Side-chain replacements in a minibinder against a Brevundimonas LuxR family regulator

An isoleucine on a helix of the target, a LuxR family transcriptional regulator from Brevundimonas, stood at the centre of the binding site. Three side chains of a 75-residue minibinder gathered around it, and a fourth formed a hydrogen bond to its backbone.

Target sequence: MDVGSQRFALSPRELECLIWVTRGKSSGDIGGILGLSPRTVDSYLEKVCSKLRVRTRIEAVAVAVRAGVIEPD

Starting binder sequence: SRKASEDLEKVLSQLIGLIKFAVNLLDAGISKKETIKIGRKEMDKLKEFYKGNKVFERLVDDGMDDLVDAVRKRN

A model of the two together, with the target as the first chain:
């Protein structure tokens, strides 16, 4: 079983942003929730994509779900 | 739950499939404009299929944004 974000080197902020994407939240929404600007959220999600070696947020969510890093409620 | 995880994987697979379908249209010689129009139509059908699931509806919208970006970046 994967040990979550530690095996993909995702930071806690990166993982938080990715989890909110799976919950249907925009970068603006996530910024409001986490106290960050939307641009900062976009930067975190770009780093997630780079770390997971994918091009899009949808691919990043898919990789994370399949790896067991994210469990939907 | 296992069911929720399976549902999420299904919609994500459908979205990735539509993005790949759009790229294939471009490779077959369809214009970027027409490809986006076709992609929008397919995404609208998928969004209607998931009507009432606000999370999945939003994911379809995100997928459409990704589709447009992928098409515009090609060539």
């Amino acid at each position: 079983m994967d040990v979550g974000s530690q095996r993909f080197a995702l930071s806690p902020r990166e993982l938080e942003c990715l989890i909110w994407v799976t919950r249907g939240k925009s970068s603006g929404d996530i910024g409001g929730i986490l106290g960050l600007s939307p641009r900062t959220v976009d930067s975190y999600l770009e780093k997630v994509c780079s770390k997971l070696r994918v091009r899009t947020r949808i691919e990043a969510v898919a990789v994370a779900v399949r790896a067991g890093v994210i469990e939907p409620d | 739950s296992r069911k929720a995880s399976e549902d999420l994987e299904k919609v994500l697979s459908q979205l990735i499939g539509l993005i790949k379908f759009a790229v294939n249209l471009l490779d077959a010689g369809i214009s970027k404009k027409e490809t986006i129009k076709i992609g929008r139509k397919e995404m609208d059908k998928l969004k209607e299929f998931y009507k009432g699931n606000k999370v999945f509806e939003r994911l379809v919208d995100d997928g459409m944004d990704d589709l447009v970006d992928a098409v515009r970046k090609r060539n």

All structures and outcomes described here were computed, and no affinity measurement supported them.

The binder initially used its first and third helices. On the first, Leu12, Leu15 and Ile16 surrounded that isoleucine, target Ile58, while Ser5 and Leu8 met target Pro72. On the third, Val55 and Arg58 lay against target Arg23 and Gly24, respectively, and Asp66 supplied the hydrogen bond. Each variant carried one replacement and was compared with the working design, the best sequence up to that point.

The first replacement, p.Glu9Lys in the first helix, was predicted to be harmless. Binder Glu9 had rested against target Val65, whereas the lysine could not be placed reliably. Tolerance of a charge reversal suggested that the negative charge mattered little here. The working design kept Glu9.

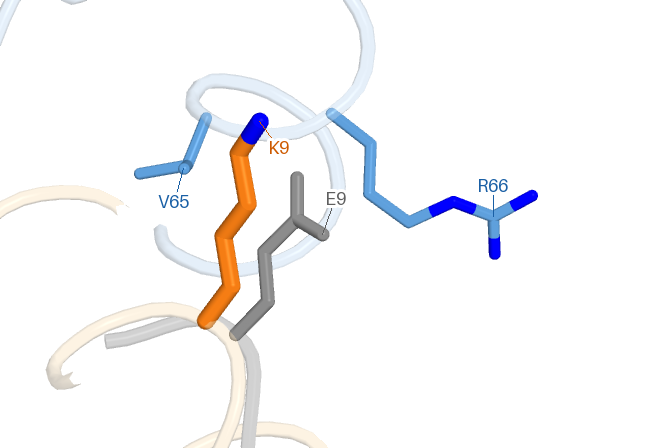
The p.Glu9Lys replacement, with the old side chain in gray, the new one in orange, and target Val65 and Arg66 in blue. Here and below, any dashes link polar atoms that lie close in one sampled model; the text goes by what most predictions agree on, which may be fewer bonds.

One turn along the helix, p.Leu12Tyr was predicted to diminish binding. The leucine had fitted against target Ile58, Val61 and Ala62, a patch of aliphatic side chains. No dependable arrangement emerged for the tyrosine, but its larger ring and polar hydroxyl were plausibly a poor match for that surface. Leu12 was retained.

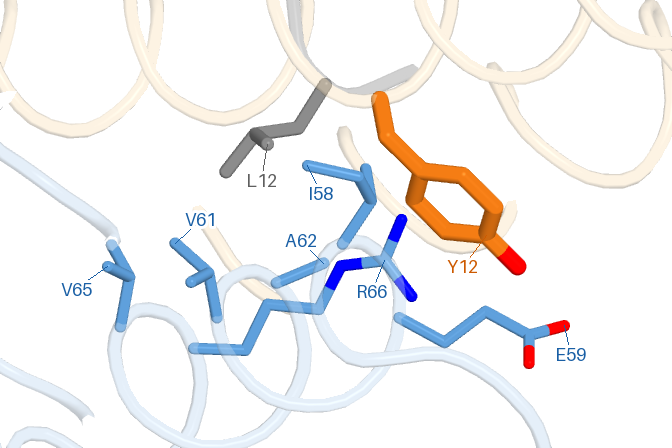
Binder p.Leu12Tyr beside target Ile58, Glu59, Val61, Ala62, Val65 and Arg66.

In the third helix, p.Gly63Met scored below the working design. The glycine had only grazed target Ile58. Although a methionine could in principle have added hydrophobic contact, its position was uncertain, and the contacts offered no explanation for the decline. The glycine stayed.

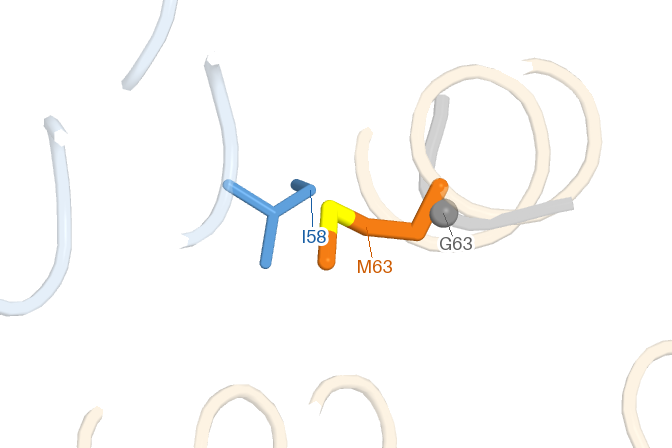
Binder p.Gly63Met near target Ile58, with the variant laid onto the earlier design's pose.

Near the binder's amino terminus, p.Ala4Asn left predicted binding essentially unchanged. The alanine had made only glancing contact with target Pro72 and Asp73, and the asparagine had no well-defined placement. This peripheral position seemed to contribute little, and the replacement was not adopted.

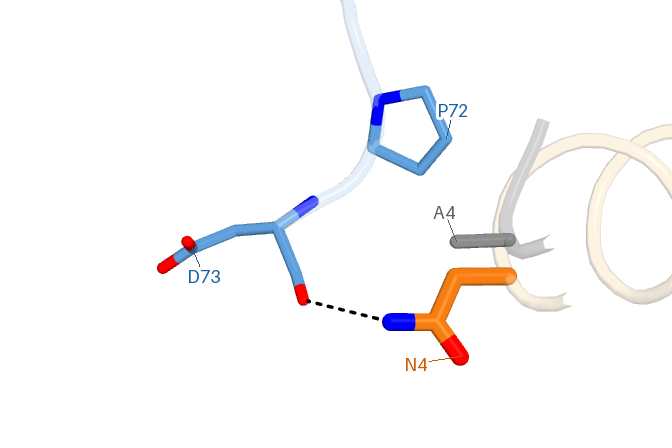
Binder p.Ala4Asn with target Pro72 and Asp73.

At the next position, p.Ser5Lys was predicted to boost binding greatly. The serine had touched only target Pro72, while the lysine reached both Pro72 and Val65. Lysine carries a long hydrocarbon segment beneath its charged tip, which probably let it span the two nonpolar side chains. The acidic end of the target chain may also have suited a positive charge, although no salt bridge appeared. Lys5 entered the working design.

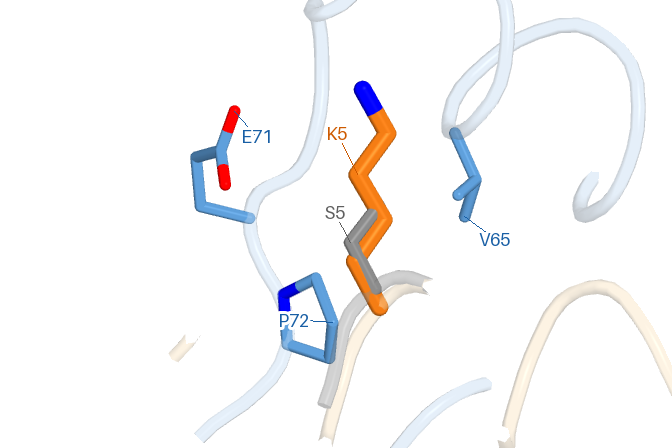
Binder p.Ser5Lys with target Val65, Glu71 and Pro72.

With p.Leu59Asn in the third helix, the modelled interface deteriorated sharply. The leucine had lightly brushed target Val21, Thr22 and Ile58, and the asparagine could not be located with confidence. Such light contacts hardly accounted for so large a loss. One possibility was that leucine covered a nonpolar area where an amide would be poorly accommodated. Leu59 remained.

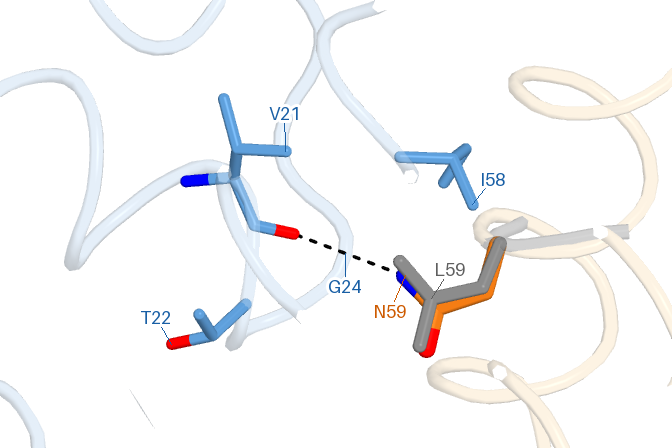
Binder p.Leu59Asn among target Val21, Thr22, Gly24 and Ile58.

The adjacent replacement p.Arg58Gln was predicted to stabilize the complex substantially. In the working design, binder Arg58 had lain against target Gly24 and Ser26, whereas the glutamine in this variant's model met only Gly24. Added contact therefore did not explain the gain. Because this stretch of the target included Arg23 and Lys25, removing a positive charge may have relieved repulsion. Gln58 was carried forward alongside Lys5.

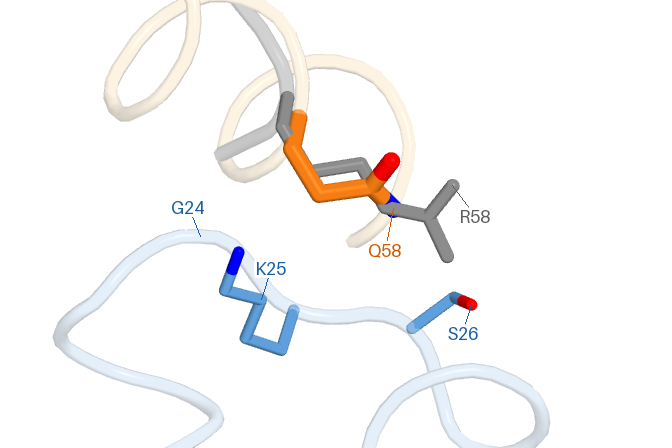
Binder p.Arg58Gln beside the target loop residues Gly24, Lys25 and Ser26.

A turn earlier in the third helix, p.Val55Ala scored far below the working design. The valine had pressed against target Arg23, but the alanine scarcely reached Arg23 or Gly24. A new backbone hydrogen bond between binder Ser1 and target Pro72 did not compensate. The two methyl groups of valine apparently supplied important packing at this edge of the site, and Val55 was kept.

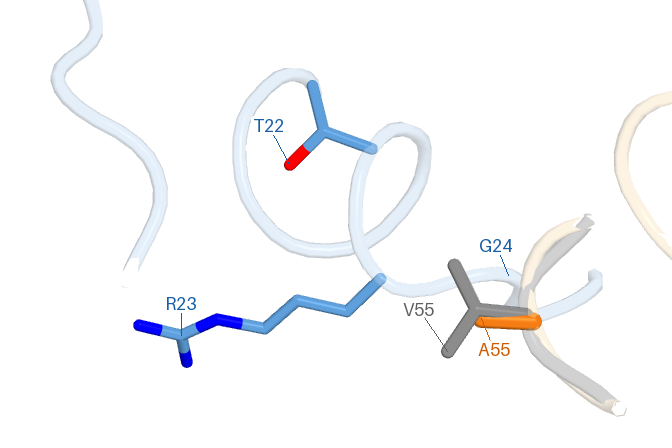
Binder p.Val55Ala with target Thr22, Arg23 and Gly24.

Toward the far end of the first helix, p.Val23Asp was predicted to be helpful. Binder Val23 had made no consistent contact with the target, whereas the aspartate formed a salt bridge with target Arg55. Elsewhere, binder Asp66 gained contact with target Arg57, and binder Ala70 with target Arg55. Pairing opposite charges appeared to extend the interface and perhaps helped seat the third helix. Asp23 joined the working design.

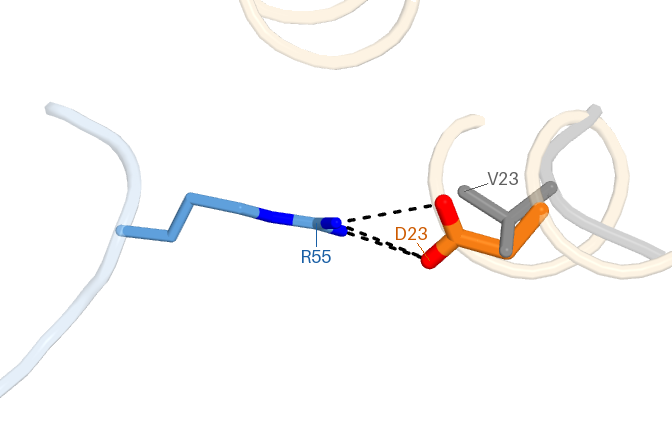
Binder p.Val23Asp with target Arg55.

The p.Leu15Met variant scored about level with the working design. Both side chains lay against target Ile58 from the middle of the first helix. Methionine is hydrophobic and close to leucine in volume, so it probably did the same job. With no advantage to the exchange, Leu15 stayed.

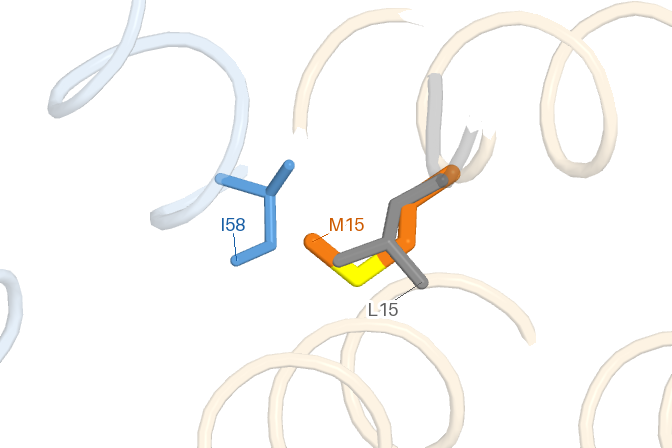
Binder p.Leu15Met with target Ile58.

Back in the third helix, p.Leu59Gln was predicted to destabilize the complex severely. The leucine by now sat against target Val21, and the glutamine instead formed hydrogen bonds to the backbone of Val21 and Thr22. Binder Ala4 also lost its contact with target Pro72, as did binder Leu8 with target Val65. Together with the asparagine result, this suggested a need for nonpolar character at position 59. An amide must shed water to enter an interface, and new hydrogen bonds do not necessarily repay that cost. Leu59 was again retained.

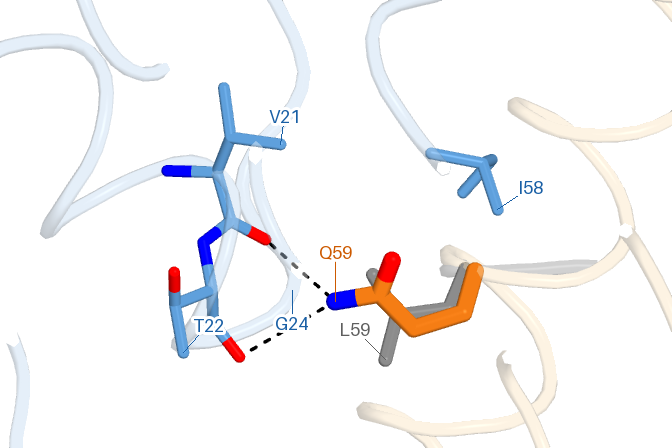
Binder p.Leu59Gln among target Val21, Thr22, Gly24 and Ile58.

Farther along that helix, p.Asp66Trp was predicted to be very harmful. The aspartate had nestled against target Thr56 and Arg57 and formed hydrogen bonds to the backbone of Arg57 and Ile58. The model gave no trustworthy position for the tryptophan. A small carboxylate suits the exposed backbone NH groups at the start of a helix, and a bulky indole presumably could not replace that interaction. The working design kept Asp66.

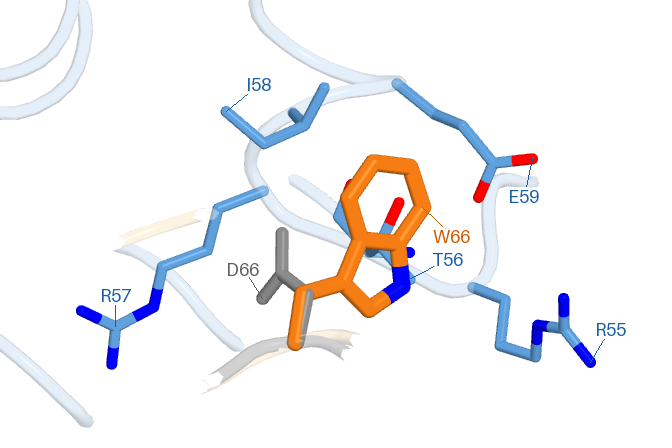
Binder p.Asp66Trp near target Arg55, Thr56, Arg57, Ile58 and Glu59, with the variant laid onto the earlier design's pose.

The replacement p.Gly63Leu was predicted to be neutral. Where the glycine had barely reached target Ile58, the leucine met both Thr56 and Ile58. Binder Ile19, Leu59 and Asp62 gained contacts with target Glu59, Ile58 and Arg57, respectively. However, binder Ala4 parted from target Pro72, and binder Lys5 and Leu8 from target Val65, so gains and losses may have cancelled. Size alone thus seemed unlikely to explain the earlier methionine result, although that variant had a different background. Gly63 was left in place.

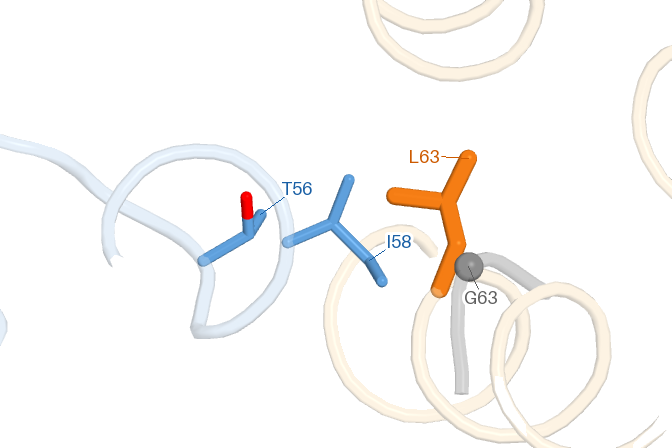
Binder p.Gly63Leu with target Thr56 and Ile58.

The modelled interface deteriorated with p.Gln58Lys. In this comparison both glutamine and lysine lay against target Gly24 and Ser26, but binder Ile16 lost contact with target Ile58, and binder Asp66 no longer packed against target Arg57. Both lysine and arginine had now scored below glutamine, supporting the inference that a positive charge was unfavorable beside this basic stretch of the target. Gln58 was retained.

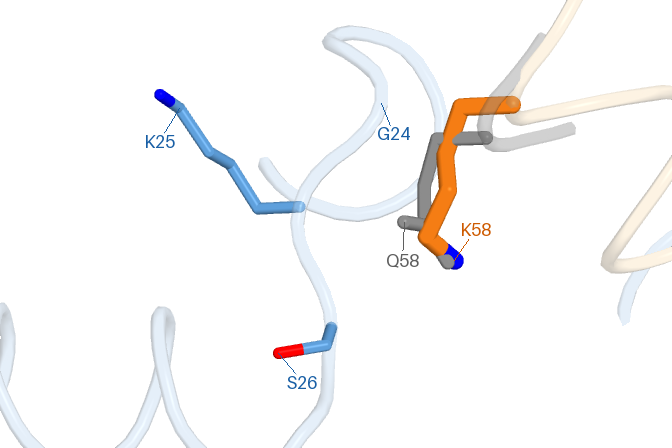
Binder p.Gln58Lys beside target Gly24, Lys25 and Ser26.

In the first helix, p.Lys5Arg made no appreciable difference to predicted binding. The arginine preserved the contacts with target Val65 and Pro72 and added a hydrogen bond to the Val65 backbone. Either long, basic side chain seemed sufficient, perhaps because competition from water left the extra bond worth little. Lys5 stayed.

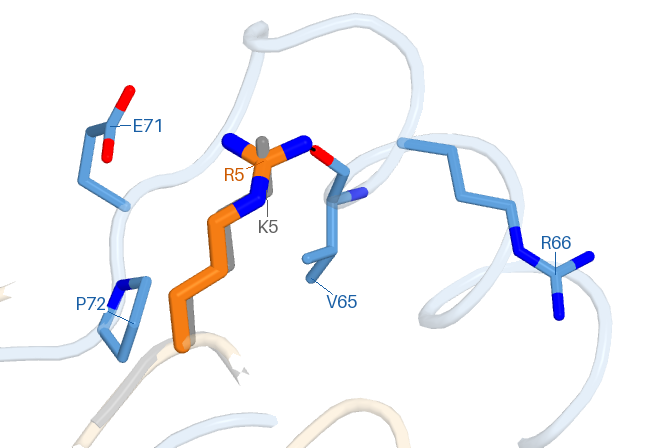
Binder p.Lys5Arg with target Val65, Arg66, Glu71 and Pro72.

When p.Ala4Asn was made in the updated working design, it was again predicted to be harmless. The alanine now rested on target Pro72, and the asparagine kept that contact while forming a hydrogen bond to the backbone of target Asp73. As at position 5, an extra bond at the rim brought no evident benefit, and Ala4 was kept.

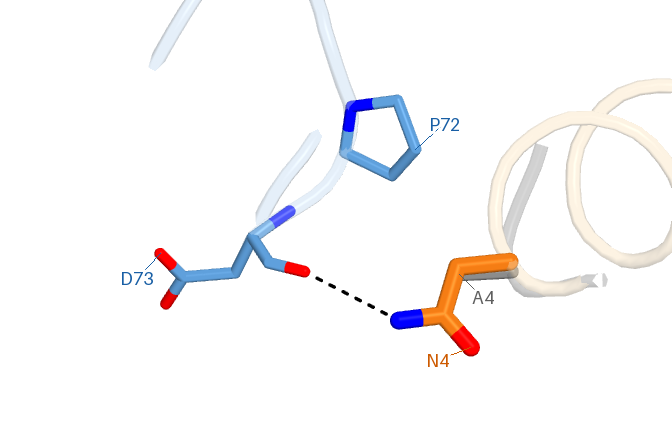
Binder p.Ala4Asn beside target Pro72 and Asp73.

The best design overall combined p.Ser5Lys, p.Val23Asp and p.Arg58Gln. It scored far above the starting binder, and its interface was predicted with confidence.

Final binder sequence: SRKAKEDLEKVLSQLIGLIKFADNLLDAGISKKETIKIGRKEMDKLKEFYKGNKVFEQLVDDGMDDLVDAVRKRN

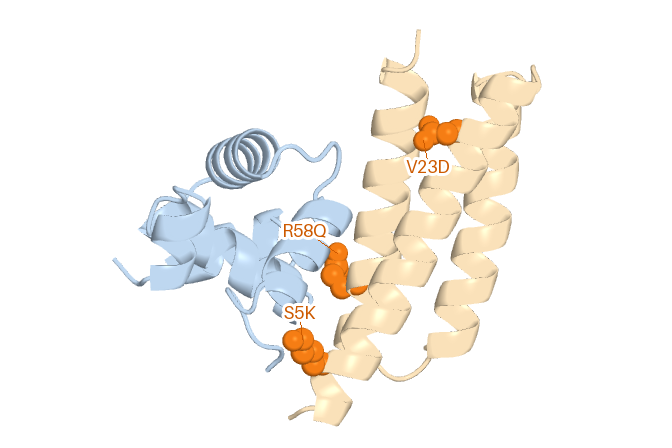
The whole final complex, with the target in pale blue, the binder in pale orange, and side chains that differ from the start as orange spheres.

Taken together, the predictions favored an aliphatic centre, with binder Leu12, Leu15 and Ile16 around target Ile58, Leu59 against target Val21, and Val55 against target Arg23 and Gly24. Methionine served equally well at position 15. Around this centre they favored aspartate at position 66 for the backbone of target Arg57 and Ile58, aspartate at 23 opposite target Arg55, neutral glutamine at 58 beside target Gly24, and a long lysine or arginine at 5 across target Val65 and Pro72.

The choices predicted to weaken binding were tyrosine at binder position 12, alanine at 55, a positive charge at 58, a polar amide at 59, methionine at 63 and tryptophan at 66. Positions 4 and 9 tolerated the replacements tried, as position 63 did leucine. In these models, the target rewarded well-fitted nonpolar packing and complementary charge more consistently than additional hydrogen bonds.